# Design review: a minibinder for Bacteroides acyl carrier protein

The starting design is a helical minibinder of 75 residues, modelled against an acyl carrier protein from Bacteroides.

Target sequence: MITNEEIMDVMRAVLKTDVDESTSQNNCEKWDSMNHLNLVIELEDTFEVEFEPNEISLMKSFSDIKNIIANKLQ

Starting binder sequence: SRTVKEIVVRFLQLLKHILFTGGKVERSRVLESFEEFKELAKGTPIEELIQFFLDNFEEMGEEDYDELIEKVKAQ

A model of the two together, with the target as the first chain:
């Protein structure tokens, strides 16, 4: 239902930079604290979910976002 | 899709969580985001609540965030 490209398109729009499946807070300078908040809000709006505080703190990479969304929609 | 009210409430909740659990945010970036929210809320009662935040952000404690969140929800 939700594809890798859909998630990465949200990330690109918020972070205003290229994103691929290896993108993380460690390799993406644009992924600072404020853009993290903006990303959480945009992911919630786009995929119609609400993340818990512990899930938000674990979102450090594309892979994390994919796994958290997948688990939440199960 | 969220309304401006819902976006402001959620942003305040997340900001409160970060600030009062040991995290940090860039002040200028917070103010920039809320100026954008203010423009989106122009002409509504929420605009005045956003202006209150912009004027008081540096001095707000945890209970002030809770109070503001409830005021925005009530609109």
């Amino acid at each position: 239902m939700i594809t890798n490209e859909e998630i990465m398109d949200v990330m690109r729009a918020v972070l205003k930079t290229d994103v691929d499946e290896s993108t993380s807070q460690n390799n993406c300078e644009k992924w600072d604290s404020m853009n993290h908040l903006n990303l959480v809000i945009e992911l919630e709006d786009t995929f119609e979910v609400e993340f818990e505080p512990n899930e938000i703190s674990l979102m450090k990479s594309f892979s994390d976002i994919k796994n958290i969304i997948a688990n939440k929609l199960q | 899709s969220r309304t401006v009210k819902e976006i402001v409430v959620r942003f305040l909740q997340l900001l409160k969580h970060i600030l009062f659990t040991g995290g940090k945010v860039e002040r200028s970036r917070v103010l920039e985001s809320f100026e954008e929210f203010k423009e989106l809320a122009k002409g509504t009662p929420i605009e005045e609540l956003i202006q209150f935040f912009l004027d008081n952000f540096e001095e707000m404690g945890e209970e002030d965030y809770d109070e503001l969140i409830e005021k925005v929800k009530a609109q």

All structures and binding effects here are computed, not measured, and may be mistaken.

The binder's first helix lays Phe11, Leu14 and Ile18 across a hydrophobic patch formed by the target's Met34, Leu37, Val40 and Ile41, while binder His17 rests on target Pro53. Binder Arg10 forms salt bridges with the target's Glu44 and Glu50 and a hydrogen bond to the backbone of its Phe51. Binder Arg2 also pairs with Glu44.

On the other side, the binder's loop residue Val25 and its second-helix residues Arg29 and Val30 gather around target Met34. Arg29 also makes polar contacts with the target's Asp32 and Asn35, and the backbone of binder Lys24 hydrogen-bonds to target Ser33. Each step ranks a variant against the running best, initially this design.

## The first helix and the target's acidic edge

Step 1 changes Arg10 to His and is predicted to be very harmful. Arginine reaches from the first helix to the target's Glu44, Glu50 and Phe51 backbone. Histidine is shorter and mostly neutral, so it probably cannot do the same, but the variant cannot be placed reliably enough to describe its contacts.

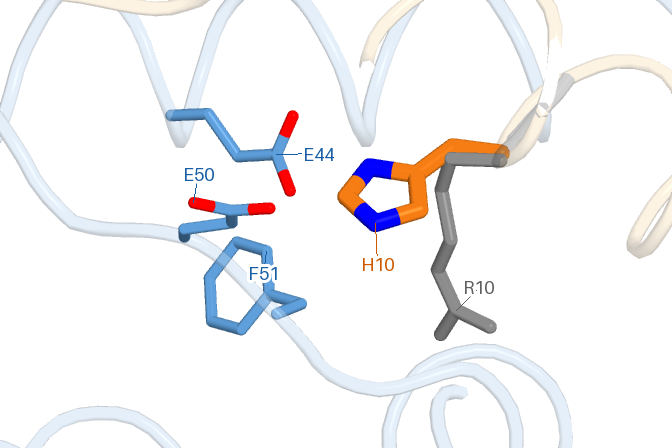
Arg10 to His near target Glu44, Glu50 and Phe51, with the old binder overlaid on the new pose, the old side chain gray, the new one orange and target residues blue. These views use one predicted model apiece and draw its polar contacts as dashes; only those that persist from model to model count as bonds in the text.

Step 2 combines Ile7 to Lys with Phe11 to Leu, and the pair is computed to be strongly favorable. Ile7 has no consistent partner, whereas Lys7 lies against target Ile41 and Asp45 and forms salt bridges with Glu42 and Asp45. Lysine suits such a boundary, offering a hydrocarbon stem to the patch and a positive tip to the acids. Leu11 covers the same target residues as phenylalanine: Met34, Leu37 and Ile41.

Elsewhere, binder Arg2 gains a salt bridge to target Glu50, binder Arg29 settles against target Asp32, and binder Ser33 hydrogen-bonds to target Asn38. Neither substitution is tested alone, so the credit cannot be divided. Both enter the running best.

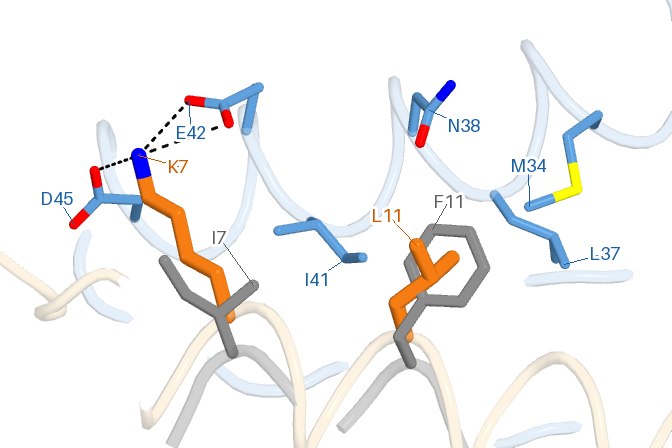
Ile7 to Lys and Phe11 to Leu, with target Met34, Leu37, Asn38, Ile41, Glu42 and Asp45.

## The second helix around target Met34

Arg29 to Leu, in step 3, is predicted to be harmful. Leucine still touches target Asp32 and Met34, but gives up the salt bridge to Asp32 and the hydrogen bond to Asn35. Binder Arg2 also parts from target Glu50, and binder Leu15 from target Leu37. Packing alone seems a poor replacement for arginine's polar head.

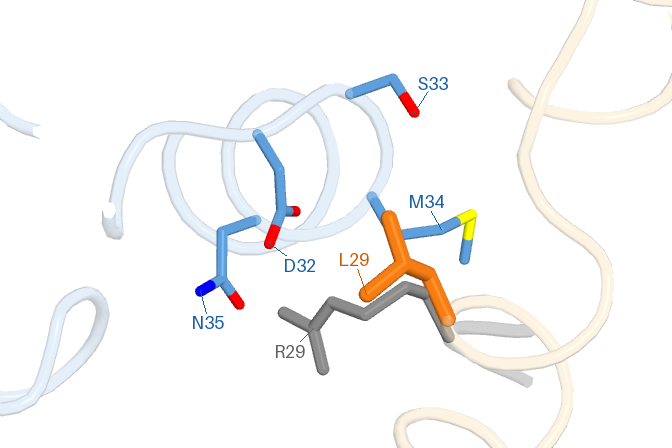
Arg29 to Leu beside target Asp32, Ser33, Met34 and Asn35.

Step 4 makes two substitutions, Arg29 to Gly and Phe34 to Ile, which together are computed to be unfavorable. Glycine loses the arginine's polar contacts and only grazes target Met34, while Ile34 fails to maintain the phenylalanine's contact with that methionine. Thinner cover over Met34 is a plausible cause, though the share of each substitution is unknown.

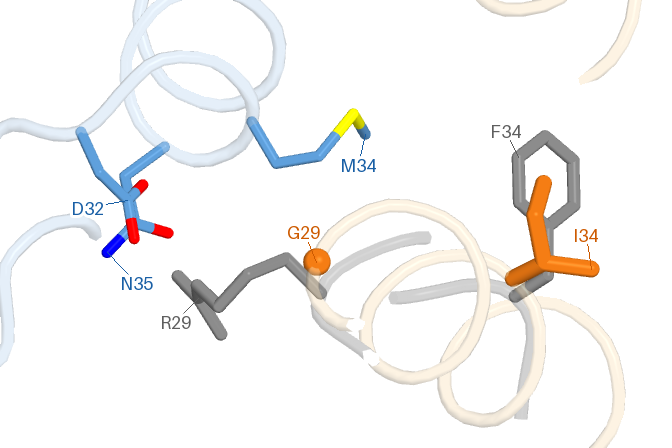
Arg29 to Gly and Phe34 to Ile, with target Asp32, Met34 and Asn35.

In step 5, changing the binder's Ser33 to Leu is predicted to be harmful. Serine touches target Met34 and hydrogen-bonds to Asn38; leucine touches both without the bond. On the first helix, Leu11, Leu14 and Leu15 lose contact with target Met34, Val40 and Leu37, respectively. This suggests that leucine's shape disturbs the seating of the neighboring helix.

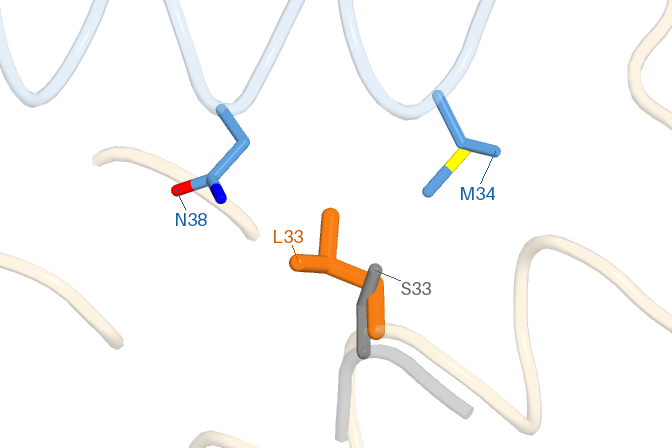
Binder Ser33 to Leu next to target Met34 and Asn38.

## The middle of the first helix

Step 6, Arg10 to Tyr, is computed to be strongly unfavorable. As with histidine, no dependable bound arrangement emerges. A rigid, neutral ring presumably cannot replace a flexible side chain that runs along target Ile41 and delivers positive charge to Glu44 and Glu50.

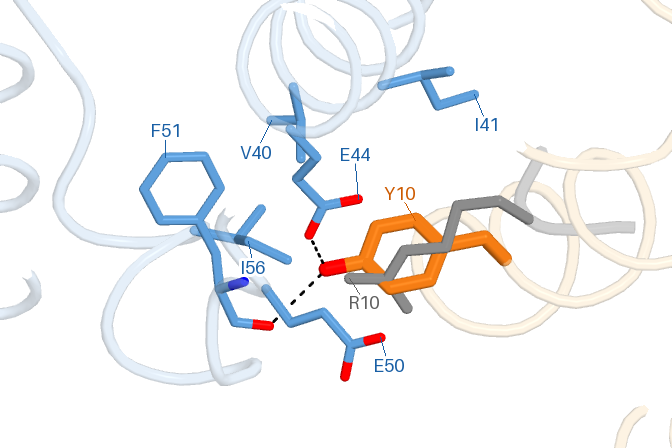
Arg10 to Tyr among target Val40, Ile41, Glu44, Glu50, Phe51 and Ile56.

Leu14 to Glu follows in step 7 and is predicted to be very harmful. Leucine sits on target Leu37, Val40 and Ile41, of which glutamate retains only Leu37. Binder Arg2 and Arg10 both lose their salt bridges to target Glu50. Added contacts, from binder Arg29 to target Asn35 and binder Glu32 to target Lys16, do not compensate. The likely cost is placing a carboxylate on a nonpolar surface bordered by acids.

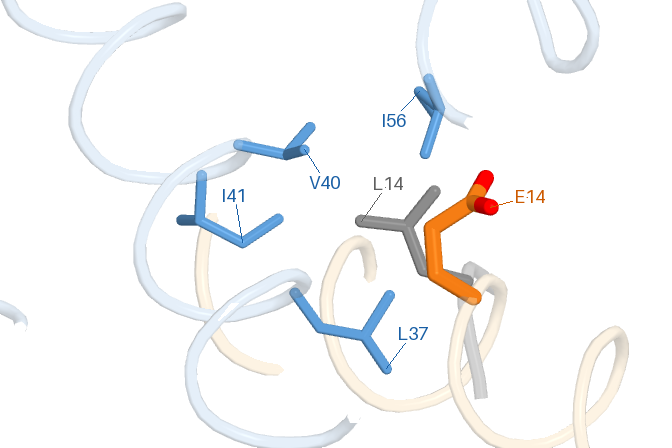
Leu14 to Glu facing target Leu37, Val40, Ile41 and Ile56.

## The flanks of the hydrophobic patch

Step 8 changes Val25 to Met and is predicted to be harmless, ranking about level with the running best. From the binder's loop, valine only brushes target Ser33, whereas methionine extends over Ser33, Met34 and Leu37. The broader contact brings no evident advantage, and valine stays.

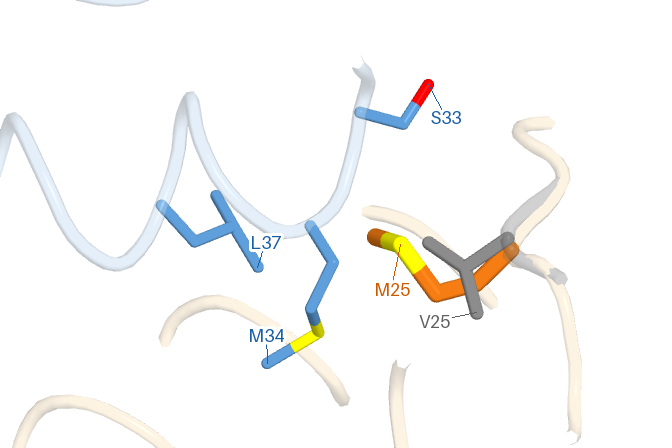
Val25 to Met with target Ser33, Met34 and Leu37.

Val30 to Lys, in step 9, is computed to be highly unfavorable. Either residue makes only glancing contact with target Met34, and the one loss elsewhere is the salt bridge from binder Arg2 to target Glu50. The contacts do not explain so large an effect. Valine may help hold the second helix against the binder's own core, where a charge would fit poorly.

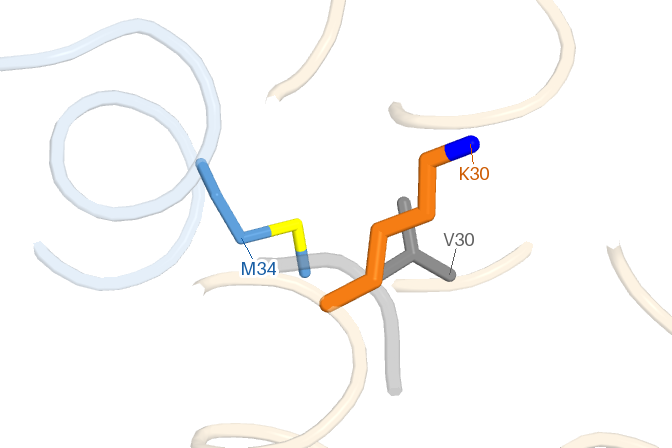
Val30 to Lys near target Met34.

Step 10 changes Arg2 to Met, near the binder's amino terminus, and is predicted to be helpful. The arginine's salt bridges to target Glu44 and Glu50 disappear, but methionine lies across Ile41, Glu44 and Asp45 and keeps the backbone hydrogen bond to Asp45. Binder His17 leaves target Pro53. Extending the nonpolar cover over Ile41 may be worth more than ion pairs that compete with water at the rim. Met2 joins Lys7 and Leu11 in the running best.

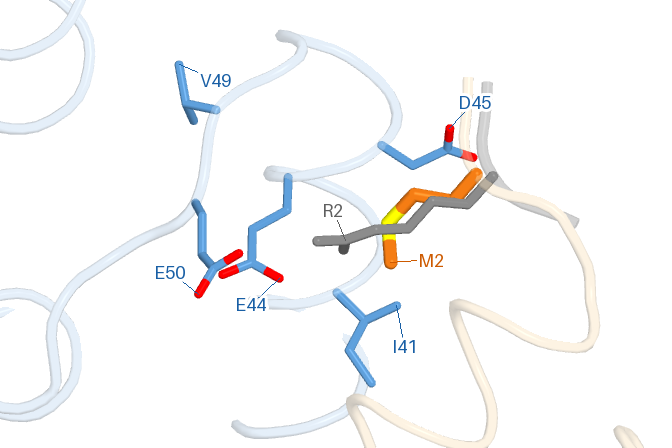
Arg2 to Met alongside target Ile41, Glu44, Asp45, Val49 and Glu50.

## The helical face and its surroundings

In step 11, Arg10 to Glu is computed to be unfavorable. Glutamate still touches target Ile41, but loses the hydrogen bond to the Phe51 backbone and puts a negative charge beside Glu44. Binder Met2, Leu14 and Arg29 also lose contacts with target Glu44, Val40 and Asn35, respectively. Repulsion probably contributes, although the histidine and tyrosine results suggest that losing arginine is costly in itself.

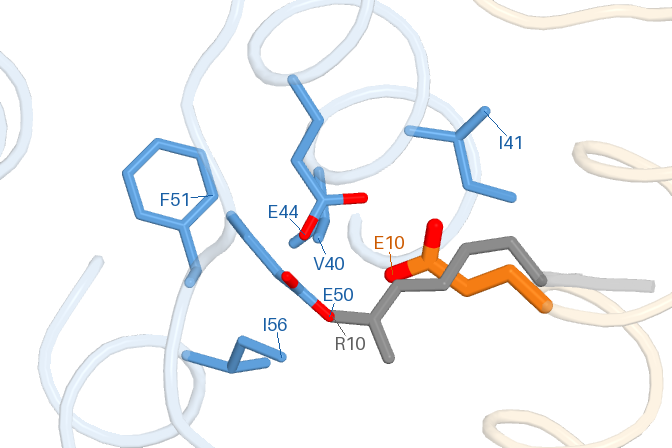
Arg10 to Glu with target Val40, Ile41, Glu44, Glu50, Phe51 and Ile56.

Step 12, the binder's Phe34 to Asp, is predicted to be very harmful. The ring rests against target Met34, while aspartate finds no lasting partner. Binder Leu15 picks up Met34, but binder Arg10 no longer lies against target Glu50, nor Leu11 against target Leu37. A small charged residue probably undermines the hydrophobic packing here, perhaps within the binder too.

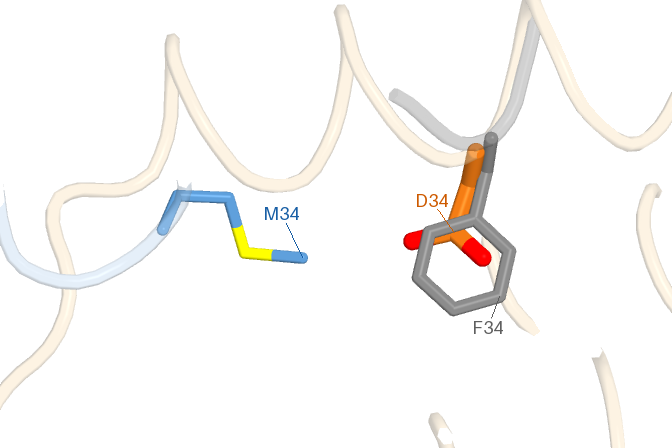
Binder Phe34 to Asp beside target Met34.

Changing the binder's Glu32 to Arg in step 13 is computed to be unfavorable. Neither side chain holds a stable contact with the target from this second-helix position, so there is no direct explanation. One possibility is that nearby target Lys16 prefers a negative neighbor.

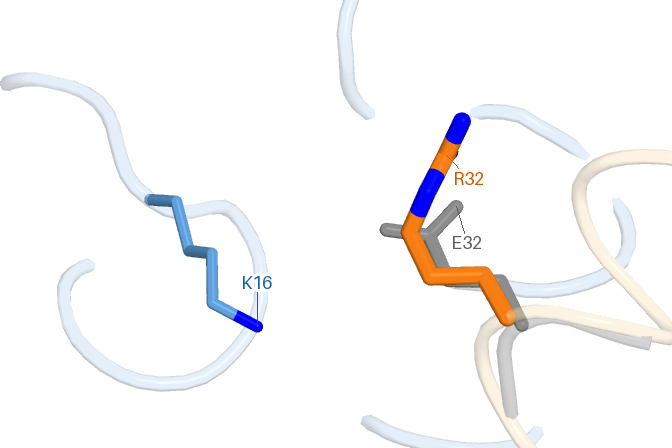
Binder Glu32 to Arg, shown with target Lys16.

Step 14 changes Leu14 to Tyr and is predicted to be highly harmful. Tyrosine keeps the contacts with target Leu37, Val40 and Ile41, reaches Ile56 and hydrogen-bonds to Glu44, while binder Arg29 loses its bond to target Asn35. These contacts alone would not suggest a large setback. Taken with the glutamate result, it implies a site suited to a moderately sized, wholly nonpolar side chain.

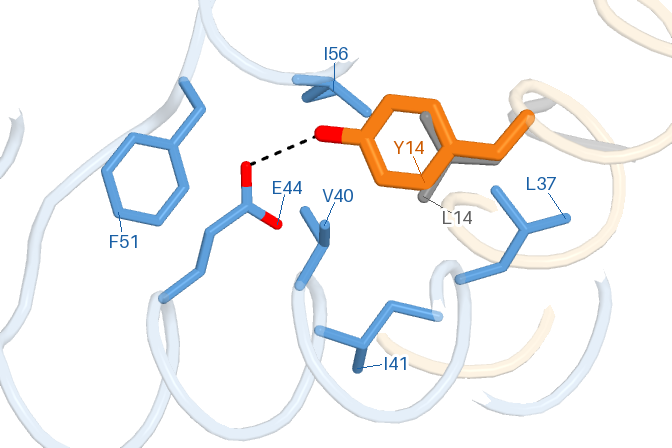
Leu14 to Tyr among target Leu37, Val40, Ile41, Glu44, Phe51 and Ile56.

## The binder's outer surface and the Met34 side

Asp66 to Glu, in step 15, is predicted to be harmless, with essentially no change. The position lies on the binder's fourth helix, away from the target, and the substitution preserves its charge. It is not carried forward.

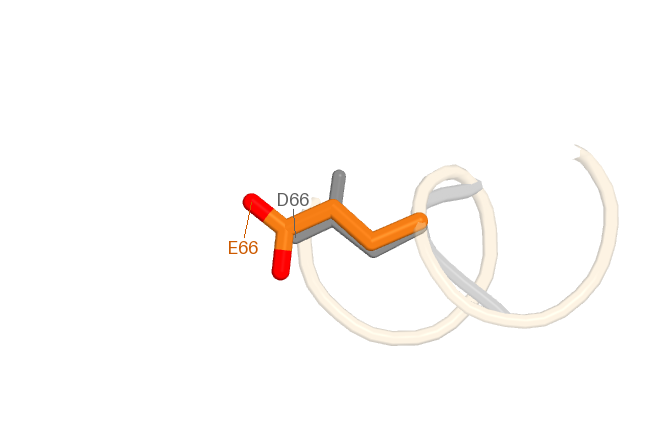
Asp66 to Glu, with no target residue close enough to be drawn.

Step 16 changes the binder's Glu32 to Met and is computed to be unfavorable. Methionine, like glutamate, has no persistent target contact, and binder Arg29 loses its hydrogen bond to target Asn35. Since neutral and positive replacements both rank lower, the negative charge itself may be useful.

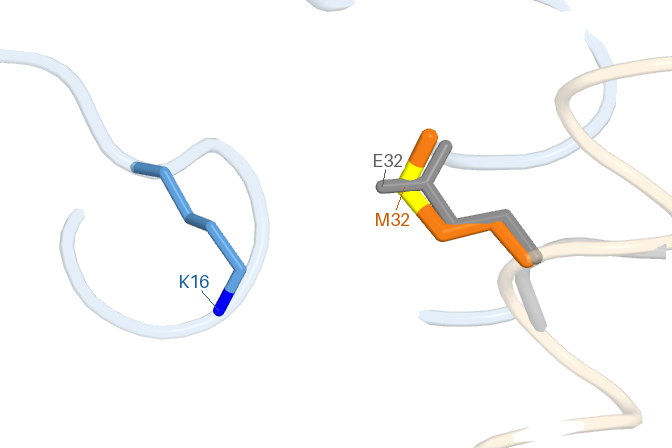
Binder Glu32 to Met, shown with target Lys16.

Val25 to Met returns in step 17, now alongside Met2, and is again predicted to be harmless but no improvement. Valine skims target Ser33 and Met34; methionine sits against both and reaches Leu37. Meanwhile binder Leu15, Lys24 and Phe34 lose their contacts with target Leu37, Ser33 and Met34, respectively. Gains and losses may cancel, and the running best keeps valine.

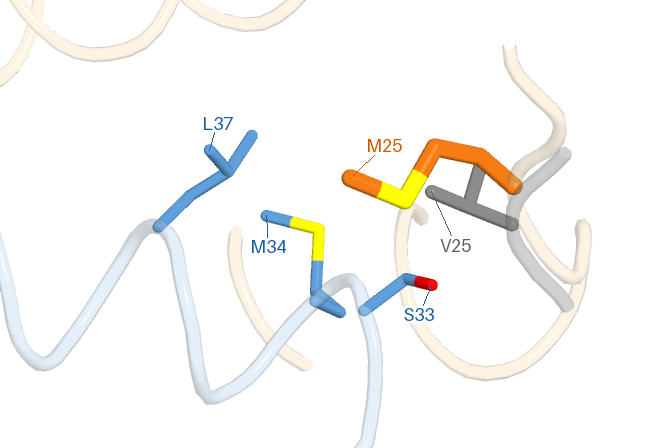
Val25 to Met beside target Ser33, Met34 and Leu37.

In step 18, Glu36 to Trp is predicted to be harmful. This second-helix glutamate forms a salt bridge with target Lys16, whereas tryptophan finds nothing on the target to settle against. The hydrogen bond from binder Arg29 to target Asn35 also goes. Loss of the charge pair is the simplest reading.

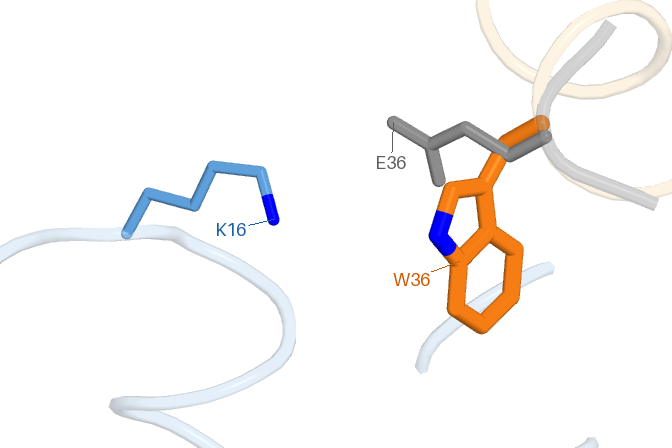
Glu36 to Trp, shown with target Lys16.

Step 19 changes the binder's Ser33 to Ile and is computed to be favorable. Isoleucine keeps contact with target Met34 and trades the hydrogen bond to Asn38 for packing. Binder Leu15 and Val25 close in on Met34 as well. The gain comes even though binder Glu26 approaches the like-charged target Asp32, binder Ile18 leaves target Leu37, and binder Lys24 and Arg29 lose their hydrogen bonds to target Ser33 and Asn35.

Leucine touches the same target residues in step 5 and ranks lower, so hydrophobicity alone is not the explanation. Isoleucine branches closer to the backbone and may fit better, though the two variants also differ at position 2. Ile33 is carried forward.

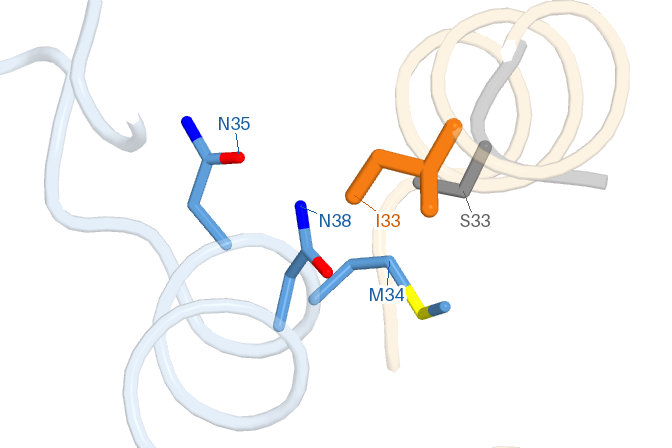
Binder Ser33 to Ile with target Met34, Asn35 and Asn38.

## The interface as a whole

The best design overall carries Met2, Lys7, Leu11 and Ile33. Together these substitutions are computed to be strongly favorable relative to the start, and the interface is predicted with confidence.

Final binder sequence: SMTVKEKVVRLLQLLKHILFTGGKVERSRVLEIFEEFKELAKGTPIEELIQFFLDNFEEMGEEDYDELIEKVKAQ

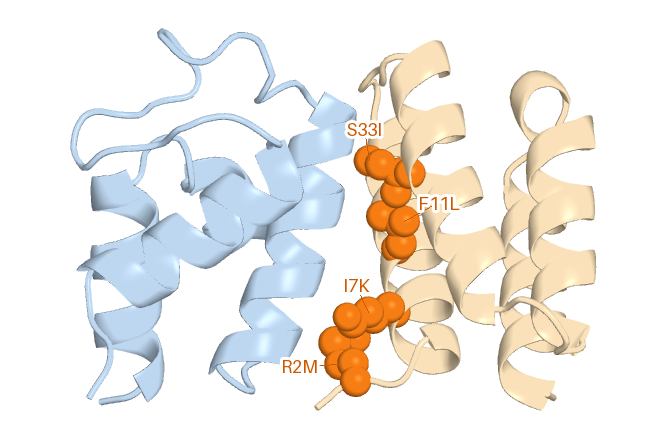
The whole final complex, with the target pale blue, the binder pale orange and the side chains that differ from the start as orange spheres.

The predictions favor a binder that covers the target's Met34, Leu37, Val40 and Ile41 with nonpolar side chains. Binder Leu11, Leu14 and Leu15 form the center, Met2 extends over target Ile41, and Ile33 and Phe34 help enclose target Met34. Valine is preferred to lysine at binder position 30, while position 25 accepts valine or methionine.

Around that center, the predictions favor complementary charges: binder Arg10 at target Glu44 and the Phe51 backbone, binder Arg29 at target Asp32, and binder Glu32 and Glu36, which both pair with target Lys16 in the final model. Binder Lys7 meets target Glu42 and Asp45, although its benefit is seen only together with Leu11.

They disfavor replacing Arg10, removing the charges at binder positions 29, 32 and 36, or introducing charge at 14, 30 and 34. They also weigh against tyrosine at 14 and leucine at 33, where a larger side chain touches the target yet gives a lower-ranked design.